# Changes to a minibinder against SepF

The target was the cell division protein SepF from the TACK group: MPLRELSDLEEIKNEIKKGNVLILRVTPLASKSIEDVKRAVNELYEFAESISGDIARLGEERVVICPPNIRIWRENRQVSNKPLPTAA

The starting binder, and first baseline, was: SSLEVTVRLSDGGPVLEAKNATEEAKEILREAFRRMRELVEKAETDEEKLEAVVEVINEVRKKLGGVIIYFKFEPLENQ

Co-folded model of the target and the binder:
């Protein structure tokens, strides 16, 4: 699912509330405004935490956001160069 | 003792493993794995492969309620 605008976040949150895993491609929004990507990711992080879901970067262009009871596999090494759980 | 499912996608294709599965859950997971392999084989891009895995994960969750699913996609993990 491409993230094109900050207003897309409402639909994303609704899909997660329905119990669906989403993979977001942040490239469309990042090409317009890196600041808006940072805001979007921070807002999604807070949302995922509020529902006891999970969220992580998948490579440089994607974010995975999960409803409760779905965990993103985290091995011995973090994939991200920024070890912050709140990436925003 | 909750049912735990690990879904991993690598260059060799998808792998699905289950812990604490009943026989009924194993049948559901076997069908899910078969479908996941079919969708991933038809996929032309990494995005299509990811979407296929996510689609199957969403279906398994609906059928098996209360399952814990671990998700990993190795081709993109190390970027």
């Amino acid at each position: 699912m491409p993230l094109r605008e900050l207003s897309d976040l409402e639909e994303i949150k609704n899909e997660i509330k329905k119990g669906n895993v989403l993979i977001l491609r942040v490239t469309p929004l990042a090409s317009k405004s890196i600041e808006d990507v940072k805001r979007a990711v921070n807002e999604l992080y807070e949302f995922a935490e509020s529902i006891s879901g999970d969220i992580a970067r998948l490579g440089e262009e994607r974010v995975v956001i999960c409803p409760p009871n779905i965990r993103i596999w985290r091995e011995n090494r973090q994939v991200s160069n920024k070890p912050l759980p709140t990436a925003a | 003792s909750s049912l735990e499912v690990t879904v991993r996608l690598s260059d060799g294709g998808p792998v699905l493993e289950a812990k604490n599965a009943t026989e009924e859950a194993k049948e559901i997971l076997r069908e899910a794995f078969r479908r996941m392999r079919e969708l991933v084989e038809k996929a032309e891009t990494d995005e299509e492969k990811l979407e296929a895995v996510v689609e199957v994960i969403n279906e398994v969750r609906k059928k098996l309620g209360g399952v814990i699913i671990y998700f990993k996609f190795e081709p993109l993990e190390n970027q």

All structures and binding changes were predicted by computer, not measured in the lab.

## N58D, I69L and F71T

Binder Asn58 hydrogen-bonded to target Val21's backbone. Binder Ile69 and Phe71 paired with a SepF strand and touched its Ile70 and Val64, respectively. This mutant was predicted to perform worse than the baseline. No reliable pose emerged, leaving the cause unclear.

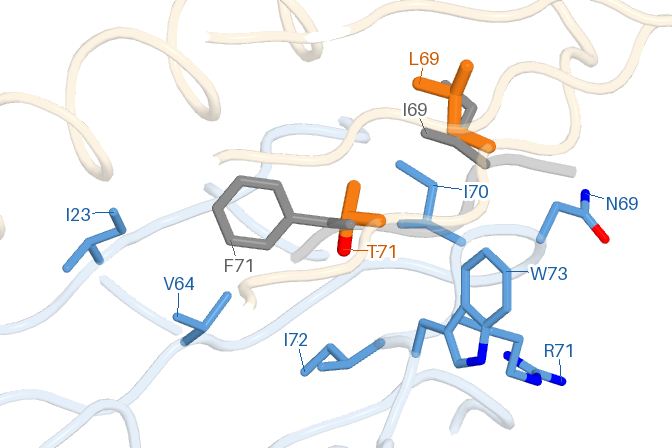
F71T and I69L near target Val64 and Ile70, with old side chains gray, new ones orange and target residues blue. These views use one predicted model apiece and draw its polar contacts as dashes; the description keeps to bonds found in a majority of the models.

## R61H, I68Q and K72V

Binder Arg61 bonded to the backbone of target Gly19 and Pro68, Ile68 grazed target Asn69, and Lys72 met target Trp73 and Glu75. The mutant was a far better predicted binder and became the baseline. His61 kept the bond to Gly19, Gln68 gained one to Asn69's backbone, and Val72 stayed against Trp73 without lysine's salt bridge. Glutamine's amide may have helped, though no change was isolated.

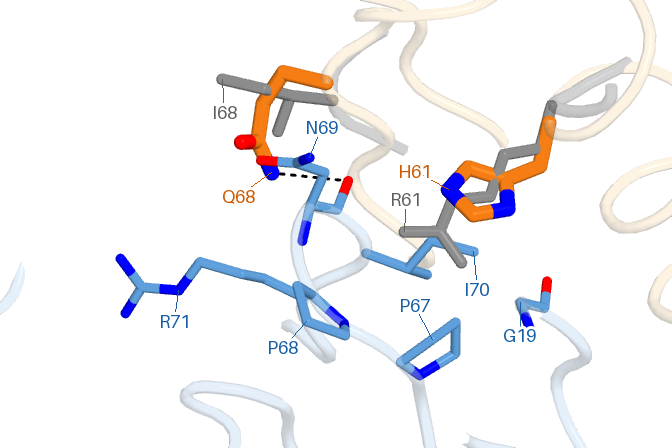
R61H and I68Q near target Gly19, Asn69 and Ile70.

## F71L and L76Y

Binder Phe71 now made only backbone bonds, and Leu76 had no lasting contact. Modelled engagement was greatly enhanced, and both changes were kept. Leu71 settled against target Ile70, Tyr76 reached target Leu58, and binder Phe73 met target Val64. Leucine probably fitted beside the paired strands better than a rigid ring.

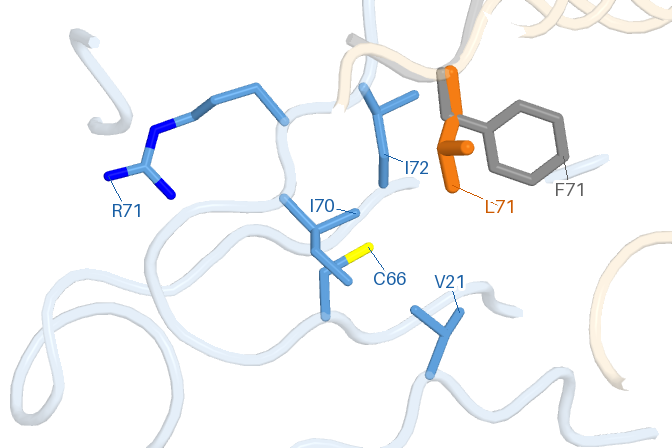
F71L near target Val21, Cys66 and Ile70.

## I69M and Y76S

Binder Ile69 lay against target Ile70, and Tyr76 against target Leu58. This form was predicted to perform on a par with the baseline, which stayed. Met69 preserved the packing and strand pairing, while Ser76 lost contact. Tyrosine thus looked dispensable, suggesting that Leu71 drove the preceding gain.

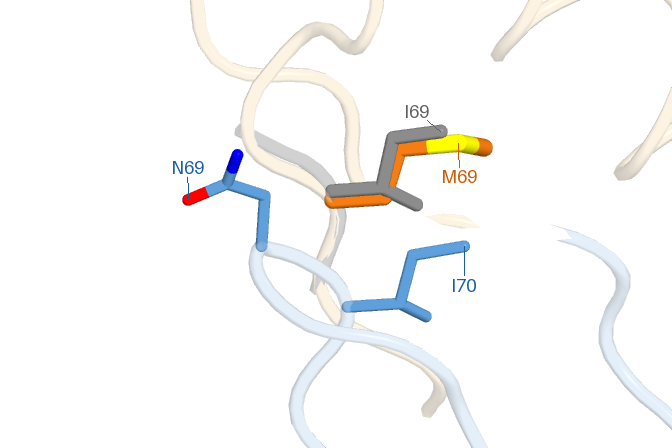
I69M beside target Asn69 and Ile70.

## K26R, H61R and V72L

Binder Lys26 had no stable contact, His61 touched target Gly19 and Ile70, and Val72 touched target Trp73. Predicted binding decreased. Arg26 stayed uninvolved and Leu72 kept Trp73. Arg61 regained target Pro67 and Pro68, but binder Leu50 and Phe73 lost some hydrophobic packing, perhaps the price of accommodating arginine.

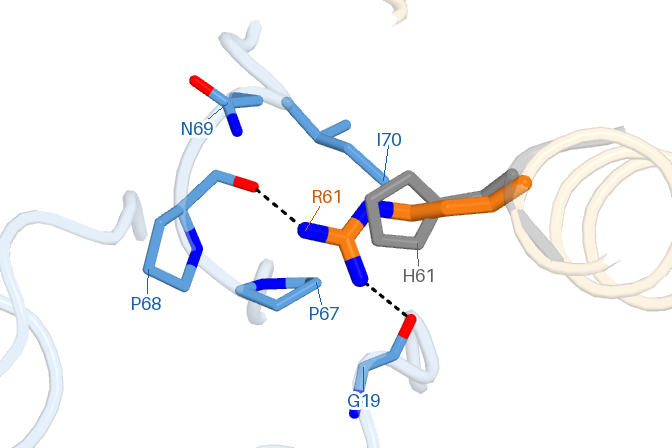
H61R near target Gly19, Pro67 and Pro68.

## I57L and L71W

Binder Ile57 brushed target Val21 and Ile70, and Leu71 rested on the latter. The mutant performed far worse in the prediction. Leu57 lost contact, and Trp71 kept its backbone bonds but not the packing, probably because the indole was too bulky.

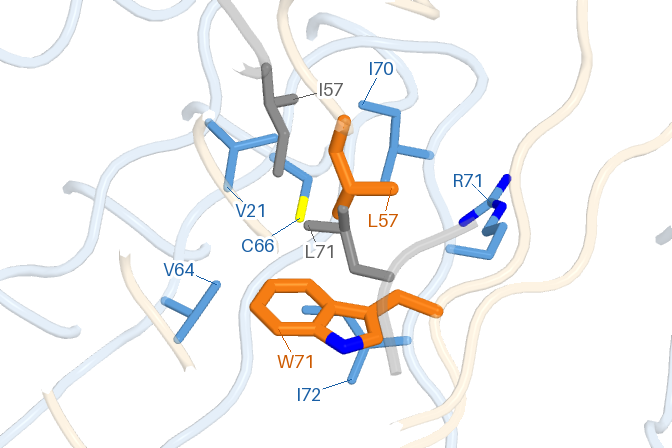
L71W and I57L near target Val21, Val64 and Ile70.

## Q68I and L71F

Binder Gln68 bonded to target Asn69, while Leu71 touched target Ile70. Reverting both gave a far worse predicted binder. The side-chain bond and the packing both disappeared, supporting the idea that at least one mattered in the earlier gains.

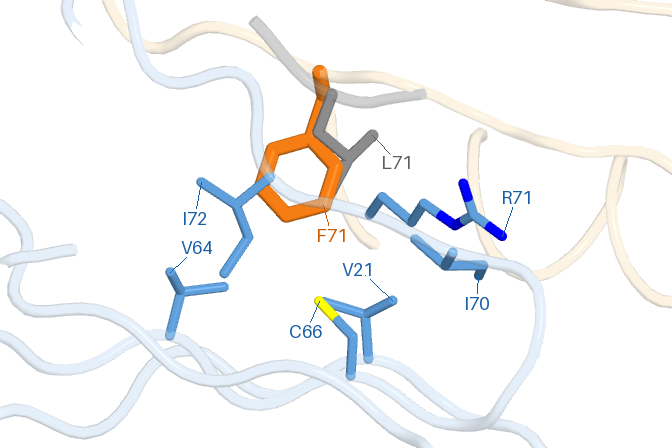
L71F near target Val21, Val64 and Ile70.

## E47D and Y70E

Binder Glu47 formed a salt bridge with target Arg62, and Tyr70 leaned on target Arg71. Computed engagement was enhanced, making this the baseline. Asp47 bridged both Arg25 and Arg62 of SepF, while Glu70 paired with its Arg71 and touched its Trp73. Better charge matching to these arginines was the likely reason.

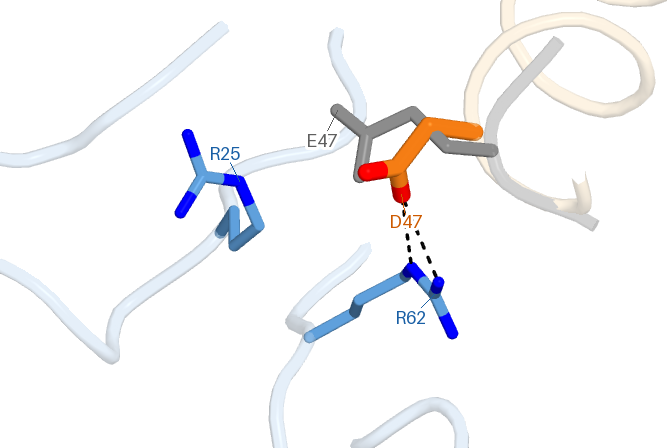
E47D beside target Arg25 and Arg62.

## D47E, L71F and Y76L

Binder Asp47 bridged target Arg25 and Arg62, Leu71 touched target Ile70, and Tyr76 touched target Leu58. This form was predicted to perform far worse. The pose shifted, and although Glu47 kept the salt bridges, both hydrophobic contacts vanished. Phenylalanine at 71 was again a suspect.

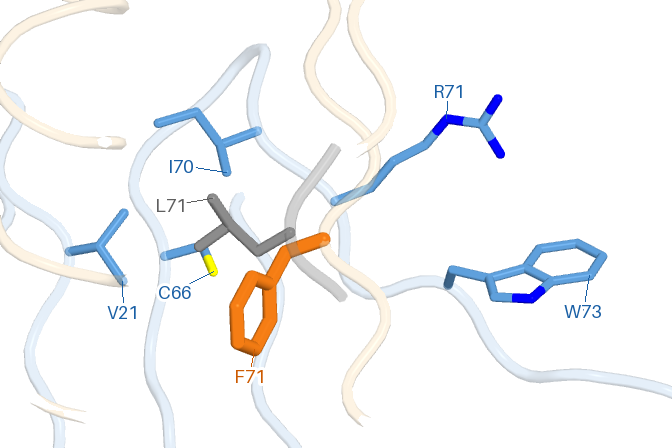
L71F near target Cys66, Ile70 and Trp73.

## N58K and Q79Y

Binder Asn58 nestled against target Asn20 and Val21, bonding to the latter's backbone, while Gln79 had no regular partner. Predicted binding fell sharply. Lys58 retained only Asn20, and Tyr79 found no lasting contact, so losing asparagine's fit probably did the damage.

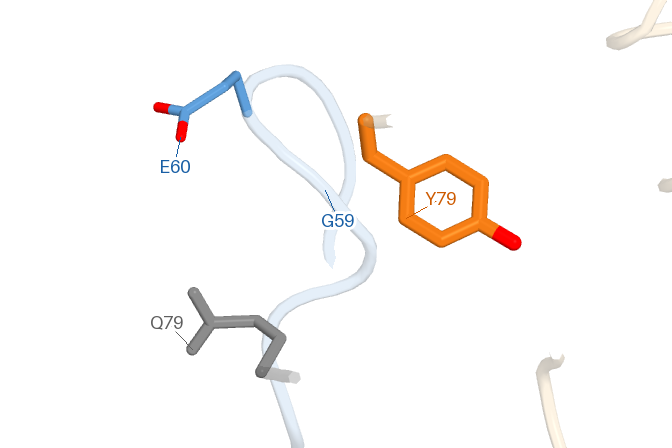
Q79Y near target Gly59 and Glu60, with the old binder overlaid on the new pose.

## N58F and E70K

Binder Asn58 bonded to target Val21, and Glu70 paired with target Arg71. The mutant was modelled as far worse, with no dependable pose. Plausibly, phenylalanine could not replace the amide's bond and lysine repelled the arginine.

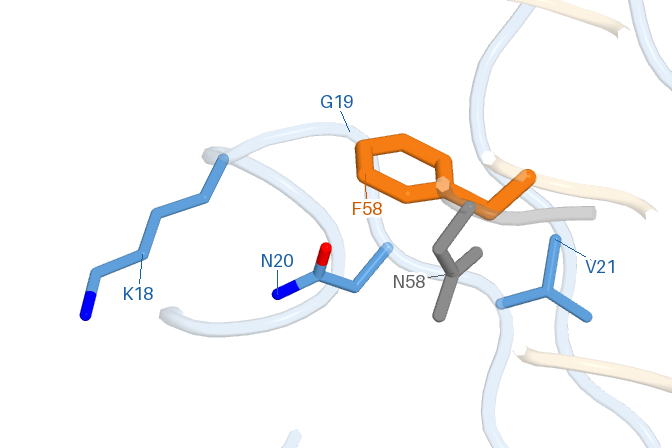
N58F near target Asn20 and Val21.

## H61L and L71Y

Binder His61 bonded to target Gly19 and, like Leu71, touched target Ile70. The mutant was a far worse predicted binder. Its placement was uncertain, so the lost hydrogen-bond donor and the ring at 71 were only possible causes.

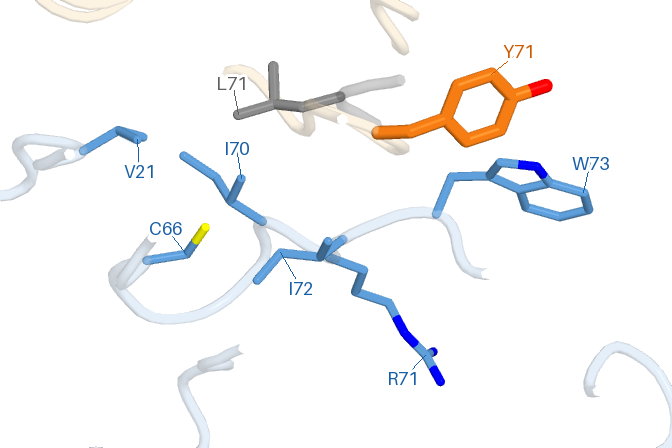
L71Y near target Val21, Cys66 and Ile70.

## L50D, V72I and F73S

Binder Leu50 covered target Ile23, Leu58 and Arg62, Val72 touched target Trp73, and Phe73 touched target Leu58. Expected engagement was severely impaired. In a shifted pose, Asp50 took over binder Asp47's salt bridge to Arg62, while Ile72 and Ser73 lost contact. Uncovering the hydrophobic Leu58 was probably costly.

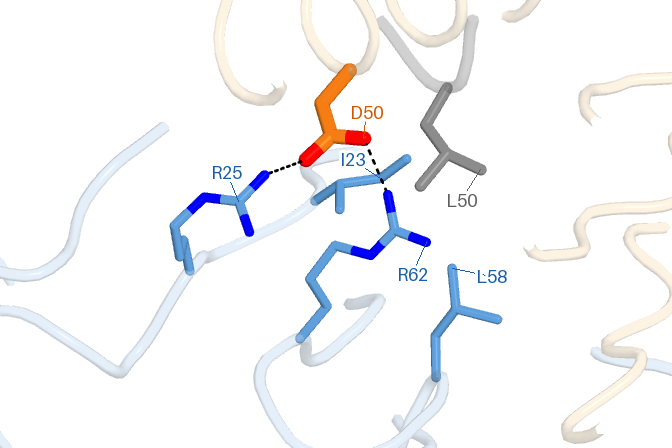
L50D near target Ile23, Leu58 and Arg62.

## D47E, I69M and L71R

Binder Asp47 paired with target Arg25 and Arg62, while Ile69 and Leu71 touched target Ile70. This form performed far worse in the model. Glu47 lost Arg25 and Met69 kept its contacts. The new arginine lost the packing and strand bonds at 71, suggesting that charge did not suit this hydrophobic spot.

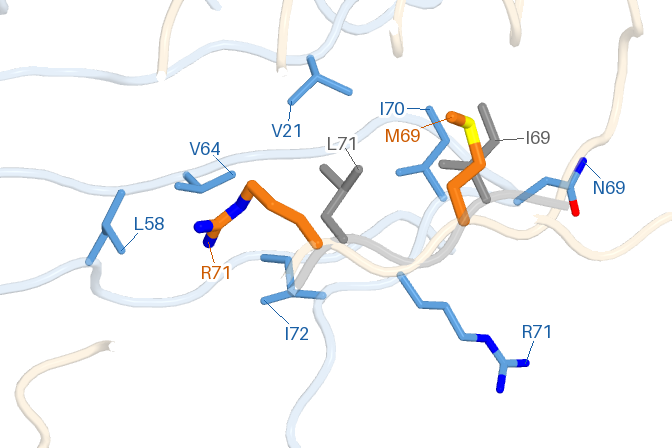
L71R and I69M near target Val64, Ile70 and Arg71.

## H61V and L71E

Binder His61 bonded to target Gly19, and Leu71 lay on target Ile70. Computed binding dropped steeply. There was no trustworthy pose to inspect, but burying a carboxylate and removing histidine's bond could both have hurt.

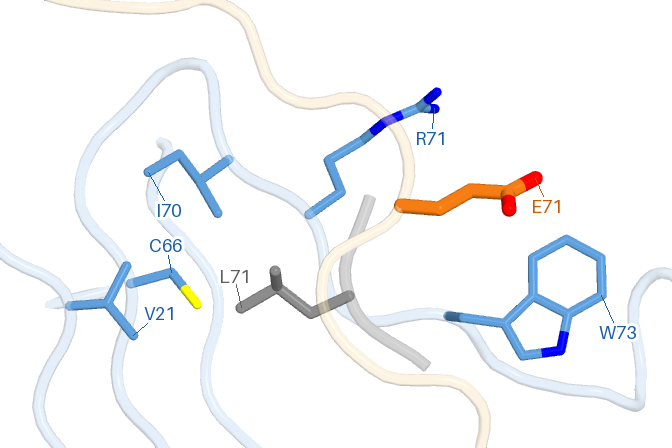
L71E near target Val21, Cys66 and Ile70.

## N58H, K62M and Q79L

Binder Asn58 held target Asn20 and Val21, Lys62 grazed that Asn20, and Gln79 lacked a stable contact. The mutant was predicted to perform worse. His58 bonded to target Gly19 and Asn20, apparently a poor trade for Val21. Met62 lost touch, and Leu79 only skimmed the surface around target Leu58.

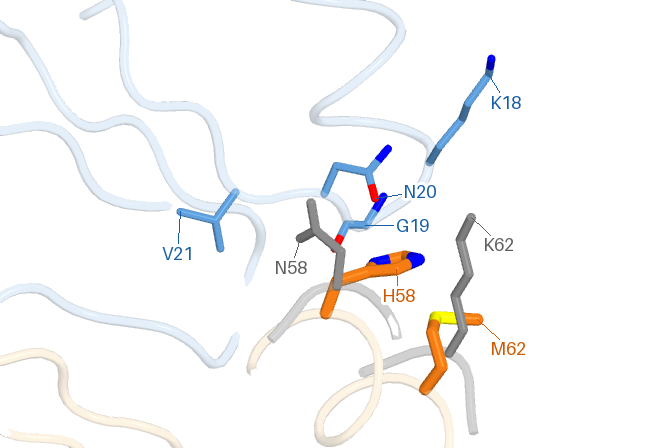
N58H and K62M near target Gly19, Asn20 and Val21.

## L50M, N58D and E70D

Binder Leu50 covered target Ile23 and Leu58, Asn58 held target Val21, and Glu70 met target Arg71 and Trp73. This was a far worse predicted binder. The hydrogen bond and salt bridge survived, but Met50 lost packing against Leu58, Asp58 against Val21, and Asp70 against both partners. Polar links alone seemed insufficient.

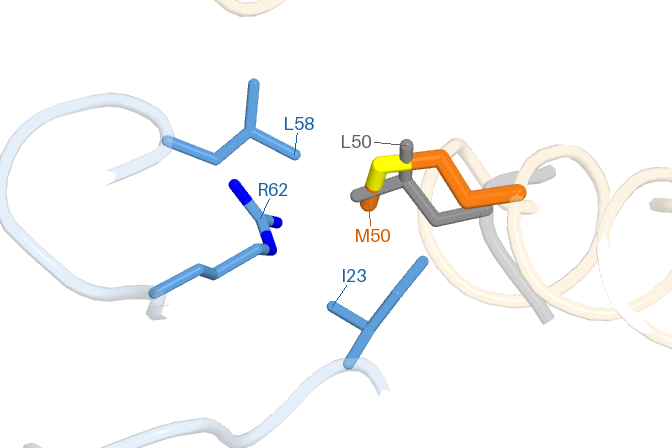
L50M near target Ile23, Leu58 and Arg62.

## V54A and K62H

Binder Val54 touched target Val21 and Ile23, and Lys62 brushed target Asn20. Predicted engagement was roughly preserved, and the baseline stayed. Ala54 lost Val21, while His62 touched target Gly19 and bonded to Asn20, possibly compensating.

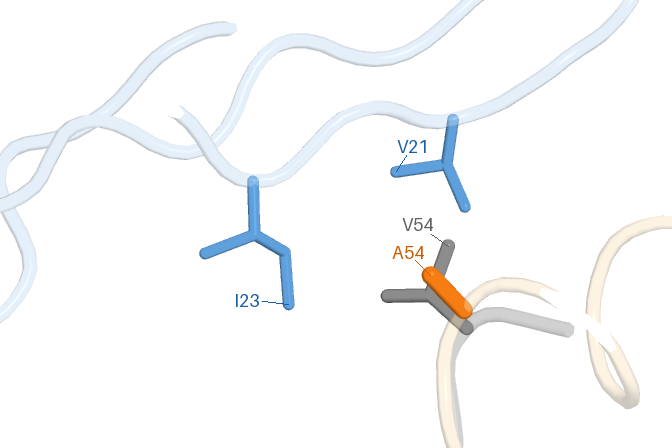
V54A beside target Val21 and Ile23.

## L50V, E70S and Y76Q

Binder Leu50 spanned target Ile23, Leu58 and Arg62, Glu70 paired with target Arg71, and Tyr76 touched target Leu58. This form was predicted to perform far worse. The pose moved, Val50 reached only Leu58, and Ser70 and Gln76 made glancing contact. Reduced packing and lost salt bridges probably both contributed.

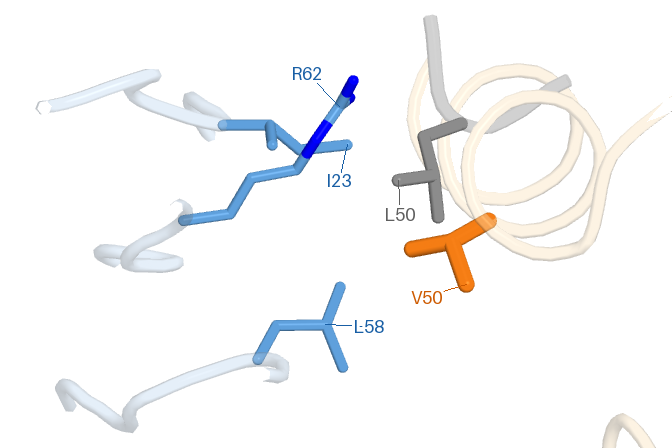
L50V near target Ile23, Leu58 and Arg62.

## The final design and what SepF favored

The best design carried E47D, R61H, I68Q, Y70E, F71L, K72V and L76Y, and was predicted to bind far better than the start: SSLEVTVRLSDGGPVLEAKNATEEAKEILREAFRRMRELVEKAETDDEKLEAVVEVINEVHKKLGGVQIELVFEPYENQ

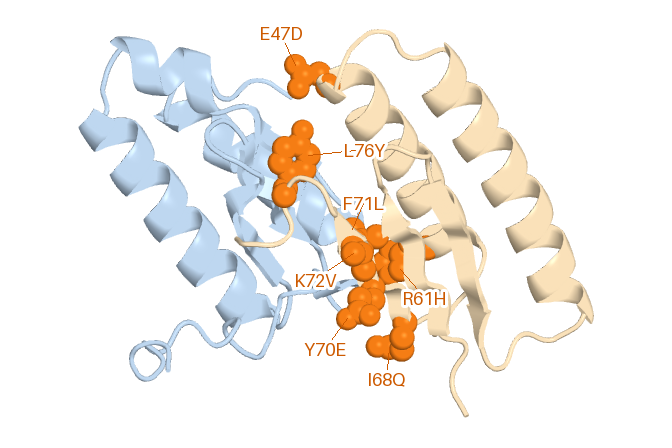
The final complex, with SepF pale blue, the binder pale orange and side chains differing from the start as orange spheres.

The predictions favored a binder strand paired with SepF's Asn69 to Trp73 stretch, with a helix alongside. Changes always came in groups, so individual preferences are inferences. The best supported was a medium aliphatic side chain at binder 71, leucine, against target Ile70. Nearby, the favored strand offered Gln68's amide to target Asn69, Glu70's charge to target Arg71, and hydrophobic packing from positions 69, 72 and 73.

On the helix, the predictions favored Asp47 by target Arg25 and Arg62, Leu50 over target Ile23 and Leu58, and Asn58 and His61 bonded to the backbone of target Val21 and Gly19.

Binder positions 54, 62, 69 and 76 tolerated some change. The predictions disfavored mutants that put aromatic or charged residues at 71, replaced Leu50 or Asn58, or shortened Glu70 or removed its negative charge.